The target here is a Tyr recombinase domain-containing protein from Enterobacterales, a member of a family whose enzymes cut and rejoin DNA. The binder is a minibinder, a small helical protein of 92 residues. Everything that follows, shapes and outcomes alike, is computed by a structure prediction model, and no experiment has tested any of it.

The target chain reads: MPPWFSWAMDLALVCGQRREDLTQMRFSHVVNGRLLVEQGKTGAMISLPLDLELKIVGLRLGTVIDRCRMVSTTDFMISAGIRKNSPDGSLHPDGLTKKFVAARKASGLSFEESPPTFHEIRSLAGRLYEKERGKDFAQKLLGHSSETMTLKYLNTRGKEYVML

The binder begins as: MEYAEKMRYYAERLSKAKNKEEAAKVLEEIKEEAKKALEELKKEPDYDKLKEVEYHIDDLGEYADHYDNLELSKLKRGIRSILRSLESIFDQ

Predicted starting complex, target first:
């Protein structure tokens, strides 16, 4: 696997953002020790401290960004370089999904039903941060405006209902 | 018509939308077409394609739930990106 894809997976896990927002993250969006994110689908604005850490997997946001900087030749944290179809060096979000599928197939692992996808990294991040930092933190990280949406992501295995 | 042709048709209609309400109407039609396409894919499944179509349907739903928070141009760009992805899936 190319190093930029390894760091893209780490970035996805430590920051918990959607693939479309990951591909828009720029080094110039780091201001005063914080990564600023405007979520493309919701319009939610979040500010992530570079000392944000997911301890169970040993990832710190600032360290992952530094690793991205060591391999990116553009302002984008996730970049496969400047190409004819990407003159600014940005990556289409489908590129992350396709790269993940290719890496999964190359691993030789088999799956009986629904093979894992890149999209599941964000759900995992939400569950891990809820465990380490609590539900309110996980909700804010995911950019959810309501507890119901956060419970959906966190309760794929639980049975928690809104009692009417 | 072929699903890829439908996606290109919706891309043209989206470009002509003058406000977020018109864009949202096109979005809902795209979502319904993608749901129909998903059911066809289940008959001869390619699980990676099934999963991607499912996520794009969910993405369209999120745009539908939050479009008031977005400028028209950003909304149209997001929907158009999904259309290109759906077109690519069905051209294979």

In the starting design, helix 3 does most of the work and helix 4 supports it. Near the beginning of helix 3, the binder's D48 pairs with the target's R104 and K105, both positively charged, and K51 rests on T117. E52 hydrogen-bonds to H119 but sits close to D94, which is also negative. Further along, D59 and E62 form salt bridges with K41 and R18 respectively, Y63 lies against K41, and H66 and N69 reach T42. On helix 4, K74 pairs with the target's E38, while S81 and S85 hydrogen-bond to H92 and D94. The target surface is thus rich in positive charge, with a few acidic residues among it. This is the first working design, and each variant below is compared with the best design so far.

The first variant is H56N+H66N+K74R, with two edits on helix 3 and one on helix 4. Its engagement with the target likely intensifies, so all three edits are carried forward. N56 still only grazes R19, and N66 rests on T42 much as the histidine did. R74 keeps the positive charge of K74, yet in this model it loses the clear salt bridge to E38 and lies loosely near E38, Q39 and G40. Elsewhere, the binder's R84 now settles against H92. These contacts don't clearly explain the gain, and the three edits can't be separated.

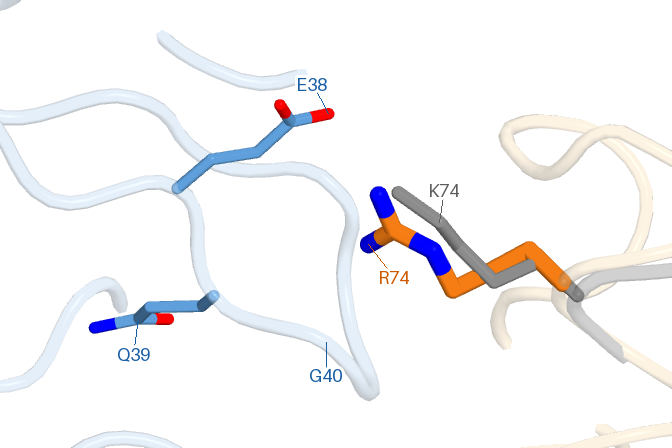
K74R in close-up, with the old side chain in gray, the new one in orange, and the target's E38, Q39 and G40 in blue. Dashes in these pictures mark polar contacts in a single prediction; the text follows the consensus of the predictions, so the two can differ.

Next comes a single edit in the middle of helix 3, D59S. Probably, D59S leaves the binder binding the target much more tightly, and it joins the working design. D59 had a salt bridge with K41, but it also sat near the target's E20, another negative charge. S59 gives up the salt bridge and hydrogen-bonds to K41 instead. Around it, Y55 now packs on E20, E62 adds a salt bridge with K41 to the one it has with R18, and L70 lies against K41. A plausible reason is that removing the repulsion from E20 lets the neighbors close in. Because the edit stands alone, the predicted gain belongs to it.

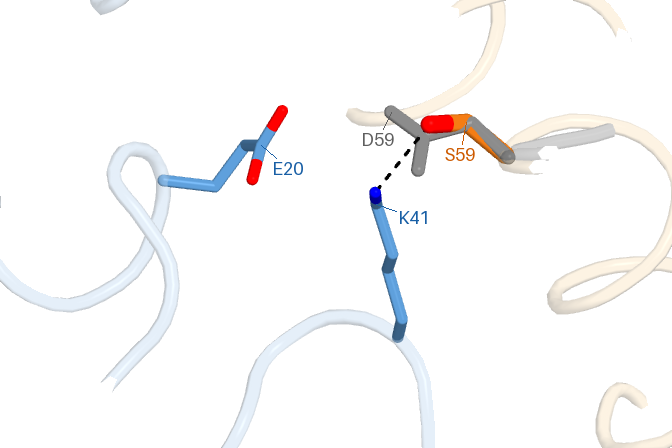
D59S in close-up, shown with the target's E20 and K41.

The third variant, S59E+N66F+R80F, puts an acid back at 59, an aromatic ring at 66, and another ring at 80 on helix 4, where R80 had no steady contact. Were the binder to take on these edits, the predicted result would be a large loss of binding, so the working design stands. The model finds no placement it trusts, so the new contacts can't be read. What is at stake is S59's hydrogen bond to K41 and N66's packing on T42. E59 may bring back the clash of charge with E20, though the trio doesn't show which edit does the harm.

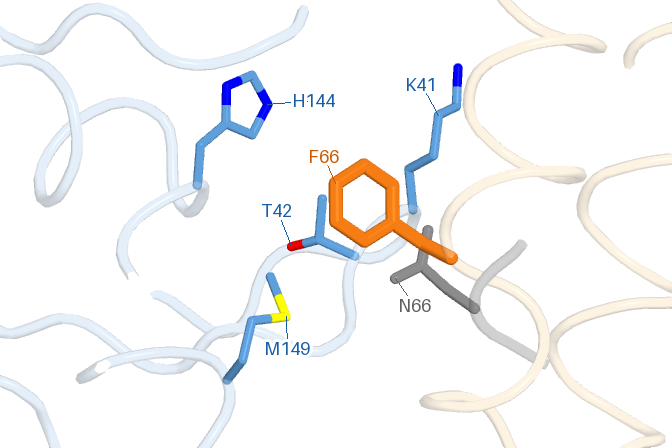
N66F in close-up, shown with the target's K41, T42, H144 and M149.

S59W+Y63W+N66H keeps to helix 3, with two large tryptophans and a return to the histidine of the starting design. Think of this trio as a severe downgrade to predicted binding; none of it is kept. Here the model does give a readable pose. W59 covers R18, E20, G40 and K41, and W63 still packs on K41 while hydrogen-bonding to the backbone of G40 and K41. But Y55 loses its hydrogen bond to K41, E62 loses both salt bridges, and H66 leaves T42 for a faint touch on K152. The bulk of the tryptophans probably displaces these neighbors, and the added packing doesn't make up for it.

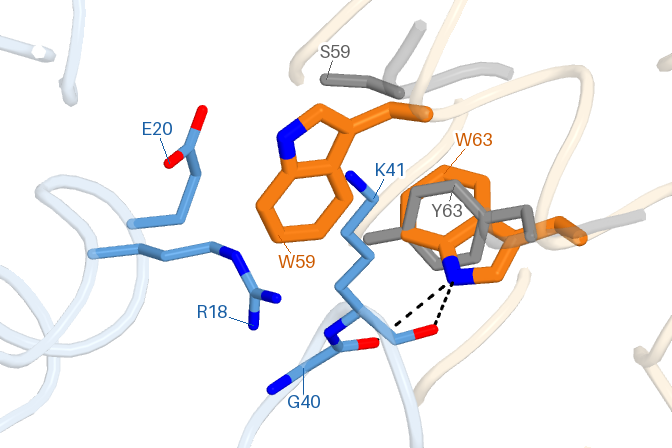
S59W and Y63W in close-up, shown with the target's R18, E20, G40 and K41.

The next variant is Y55F+N66F+N69G, again all on helix 3. The thing to know about it is that it is predicted to weaken the interaction with the target greatly, and the working design is unchanged. Y55 packs on R19, E20 and H119 and hydrogen-bonds to E20 and K41. Phenylalanine keeps the ring but lacks the hydroxyl, so it can't make those hydrogen bonds. N66 loses its polar group as well, and N69, which only brushes T42, M149 and K152, loses its whole side chain. With no reliable pose, the blame can't be divided.

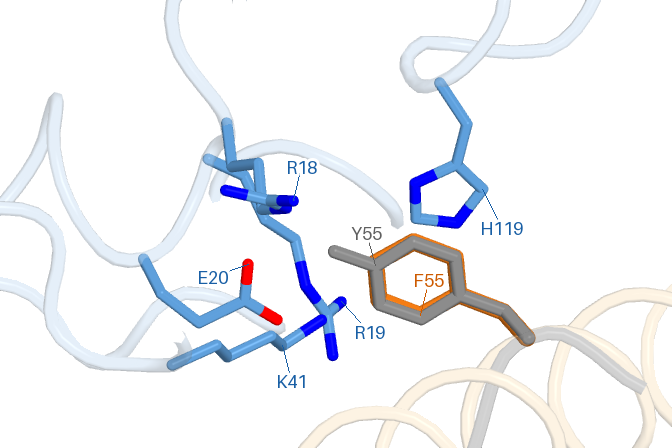
Y55F in close-up, with the variant laid onto the earlier design's pose beside the target's R18, R19, E20, K41 and H119.

D48E+E52M+S59E runs along the same helix. This variant's predicted engagement with the target likely fades, and by a wide margin, so nothing is carried forward. D48 packs on V101 and pairs with R104 and K105; glutamate keeps the charge on a longer side chain. E52 has a salt bridge with R19 and a hydrogen bond to H119, and methionine, being uncharged, can form no salt bridge. S59E is the edit already seen in another losing trio. The model settles on no dependable pose, so the cause stays open, though the acid at 59 is a reasonable suspect.

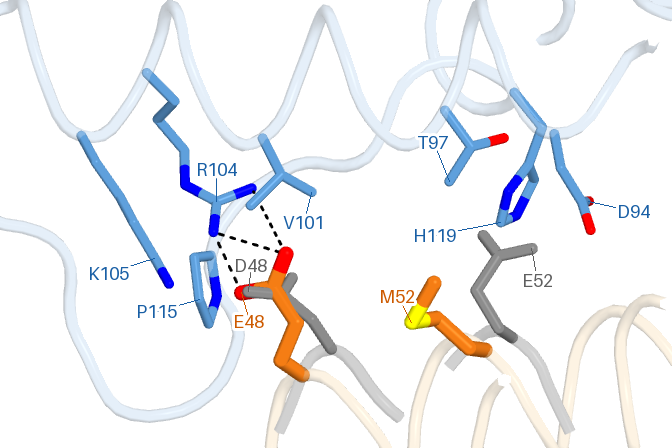
D48E and E52M in close-up, shown with the target's D94, T97, V101, R104, K105, P115 and H119.

With E62D+N66W+R74Q, two edits fall on helix 3 and one on helix 4. Probably, the trio leaves the binder binding the target far less tightly, and the working design stays put. E62 bridges R18 and K41, and aspartate has the same charge on a shorter arm. N66W puts a bulky ring where a small polar side chain rests on T42. R74, which now forms a salt bridge with E38 in the working design, becomes an uncharged glutamine that can't. Each edit could cost something, but without a trustworthy pose their shares are unknown.

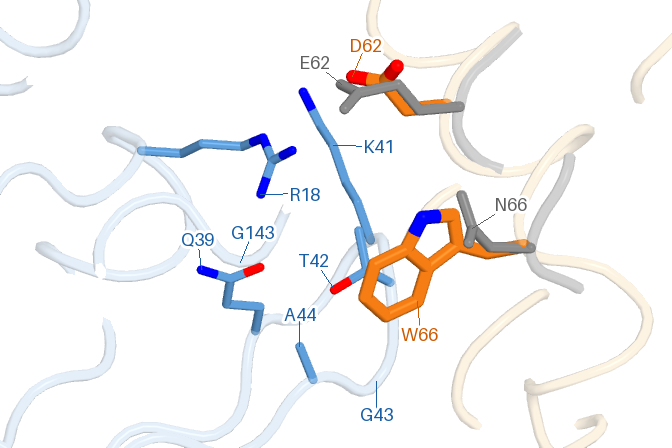
E62D and N66W in close-up, with the variant laid onto the earlier design's pose beside the target's R18, Q39, K41, T42, G43, A44 and G143.

E52D is a single edit near the start of helix 3. Were the binder to take on E52D, the result would be roughly no change in predicted binding, and the working design keeps its glutamate. This is instructive, because the contacts do change: E52 has its salt bridge with R19, its hydrogen bond to H119 and its packing on T97, whereas the shorter D52 only grazes T97. The inference is that E52's contacts add little overall, perhaps because the nearby D94 repels an acid here.

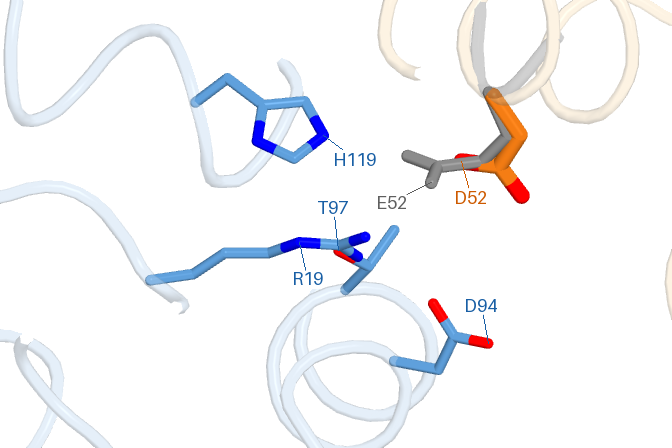
E52D in close-up, shown with the target's R19, D94, T97 and H119.

D48Y+E62W+R84L replaces three charged residues with two aromatics and a leucine. Think of it as a steep downgrade to predicted binding; the working design is kept. D48 loses the charge that pairs with R104 and K105, and E62 the charge that pairs with R18 and K41. R84, on helix 4, had packed on H92. Taking two acids away from a basic surface is a likely reason for the loss, though the model offers no firm pose to confirm it.

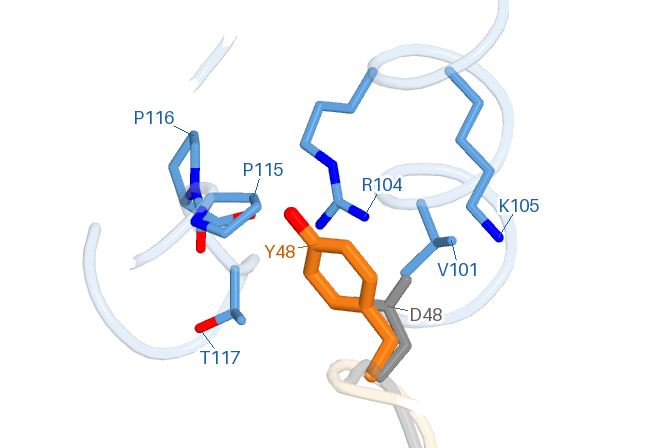
D48Y in close-up, with the variant laid onto the earlier design's pose beside the target's V101, R104, K105, P115, P116 and T117.

E12K+E52R+I89T spreads its edits over helices 1, 3 and 4. The thing to know about it is that it is predicted to strengthen the interaction with the target, and all three edits enter the working design. K12 and T89 have no steady contact with the target, and neither did the residues they replace. R52 gives up E52's salt bridge and hydrogen bond for light touches on D94, T97 and K98, and the backbone of S81 gains a hydrogen bond to H92. Swapping an acid for a base beside D94 may help, but the contacts are faint and the edits came together.

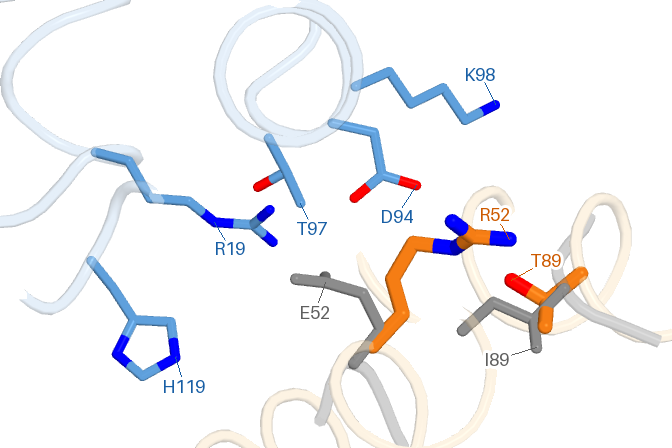
E52R and I89T in close-up, shown with the target's R19, D94, T97, K98 and H119.

K51L+E62L+S81K touches both ends of helix 3 and the middle of helix 4. The variant's predicted engagement with the target likely fades badly, and the working design holds. K51 packs on T117, E62 holds R18 and K41, and S81 hydrogen-bonds to H92 through both side chain and backbone. Leucine at 62 can't pair with either basic residue, which probably matters, but no confident placement emerges to settle it.

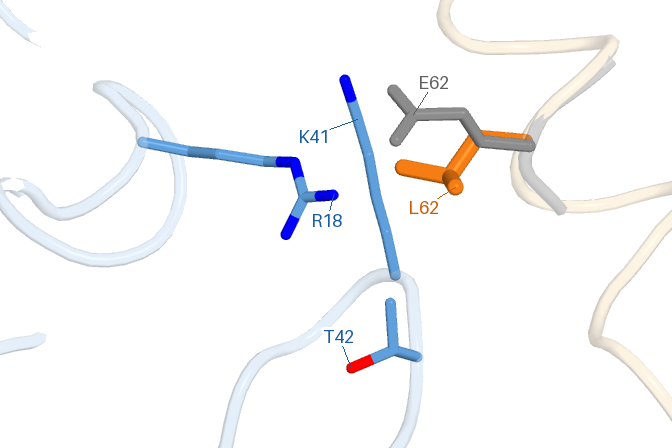
E62L in close-up, with the variant laid onto the earlier design's pose beside the target's R18, K41 and T42.

Y47T+N69Q+R84K begins at a residue not yet edited. Probably, it leaves the binder binding the target much less tightly, and it is set aside. Y47, at the start of helix 3, packs on S114 and P115 and hydrogen-bonds to the backbone of P115. Threonine is far smaller and has no ring to lay against the proline. N69Q and R84K are gentler swaps, but the pose is unreliable and they can't be cleared.

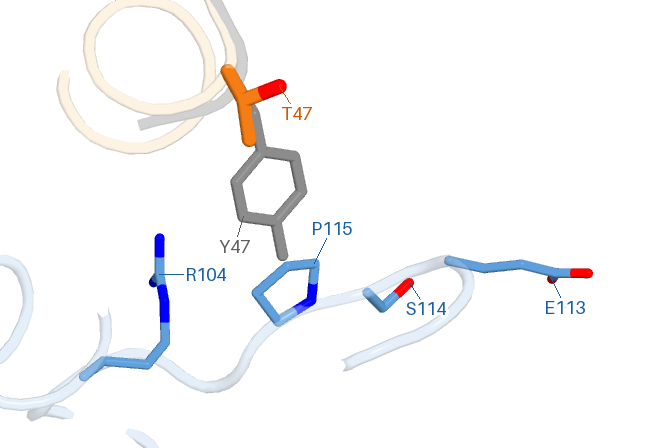
Y47T in close-up, with the variant laid onto the earlier design's pose beside the target's R104, E113, S114 and P115.

Y47A+Y63Q+L70H removes two aromatic rings from helix 3 and changes a loop residue. Were the binder to take on these edits, the predicted result would be a heavy loss of binding; the working design remains. Alanine leaves almost nothing to cover S114 and P115. Y63 and L70 both pack on K41, and both become more polar. Lost packing is the likely theme, though no one edit can be singled out.

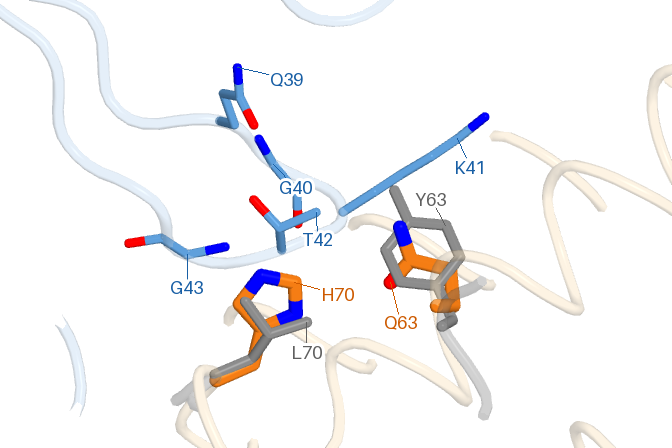
Y63Q and L70H in close-up, with the variant laid onto the earlier design's pose beside the target's Q39, G40, K41, T42 and G43.

Y47L+S59Y+R74H makes two edits on helix 3 and one on helix 4. Think of it as a major downgrade to predicted binding, with nothing carried forward. L47 is greasy but has no hydroxyl to reach the backbone of P115. Y59 is much larger than the serine that hydrogen-bonds to K41, and H74 is a weaker base than the arginine paired with E38. Any of these may contribute, and the model gives no sure pose.

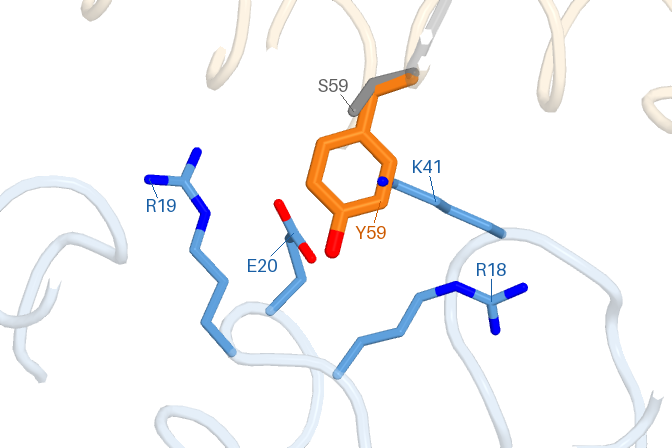
S59Y in close-up, with the variant laid onto the earlier design's pose beside the target's R18, R19, E20 and K41.

R74N tests helix 4 with one edit alone. The thing to know about R74N is that it is predicted to weaken the interaction with the target drastically, so the arginine stays. R74 packs on E38 and G40 and forms a salt bridge with E38. Asparagine is shorter and uncharged, so it can't form that bridge, the likeliest reason for the loss. The pose is no longer confident, but here the predicted loss can be pinned on one position.

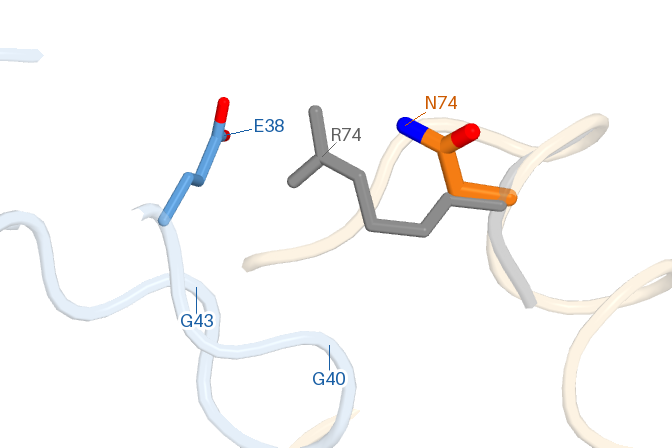
R74N in close-up, with the variant laid onto the earlier design's pose beside the target's E38, G40 and G43.

The best design overall is therefore the one reached with E12K+E52R+I89T, built on D59S and H56N+H66N+K74R. It is predicted to bind far better than the starting design, with a confident interface.

The final binder reads: MEYAEKMRYYAKRLSKAKNKEEAAKVLEEIKEEAKKALEELKKEPDYDKLKRVEYNIDSLGEYADNYDNLELSRLKRGIRSILRSLESTFDQ

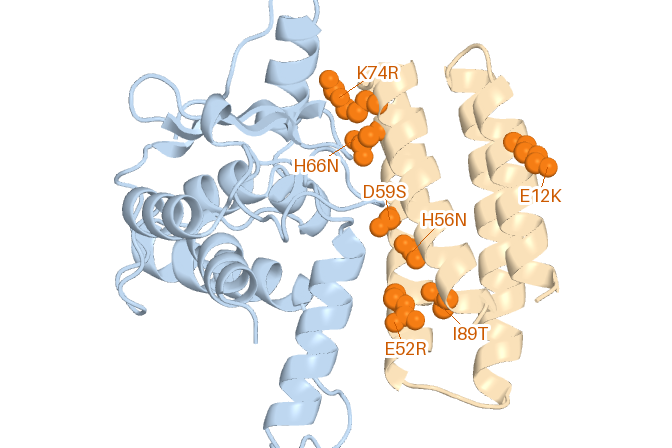
The whole final complex, with the target in pale blue, the binder in pale orange, and the side chains that differ from the start as orange spheres.

What does this target want from a binder? The predictions favor a helix 3 that meets its basic patches with acids: D48 facing R104 and K105, and E62 facing R18 and K41. Every change tried at either position came in a losing group, including swaps that kept the charge, so both are best left alone, though neither was tested by itself. Position 59 wants a small polar side chain. D59S alone brings a large predicted gain, while glutamate, tryptophan and tyrosine there all appear in losing groups. Position 74 wants a strong positive charge for E38, and R74N alone shows how much is expected to depend on it.

Tyrosines suit positions 47 and 55, where a ring and a hydroxyl both find partners, and Y63 and L70 cover K41. Replacements at all four fared badly, but always in company. Position 66 seems to prefer a small polar residue such as asparagine over a bulky ring, with the same caution. Position 52 is more forgiving: aspartate changes little, and arginine sits in a winning group. The things to avoid are an acid close to E20, bulk that pushes neighbors off K41, and the loss of a charge that already has a partner.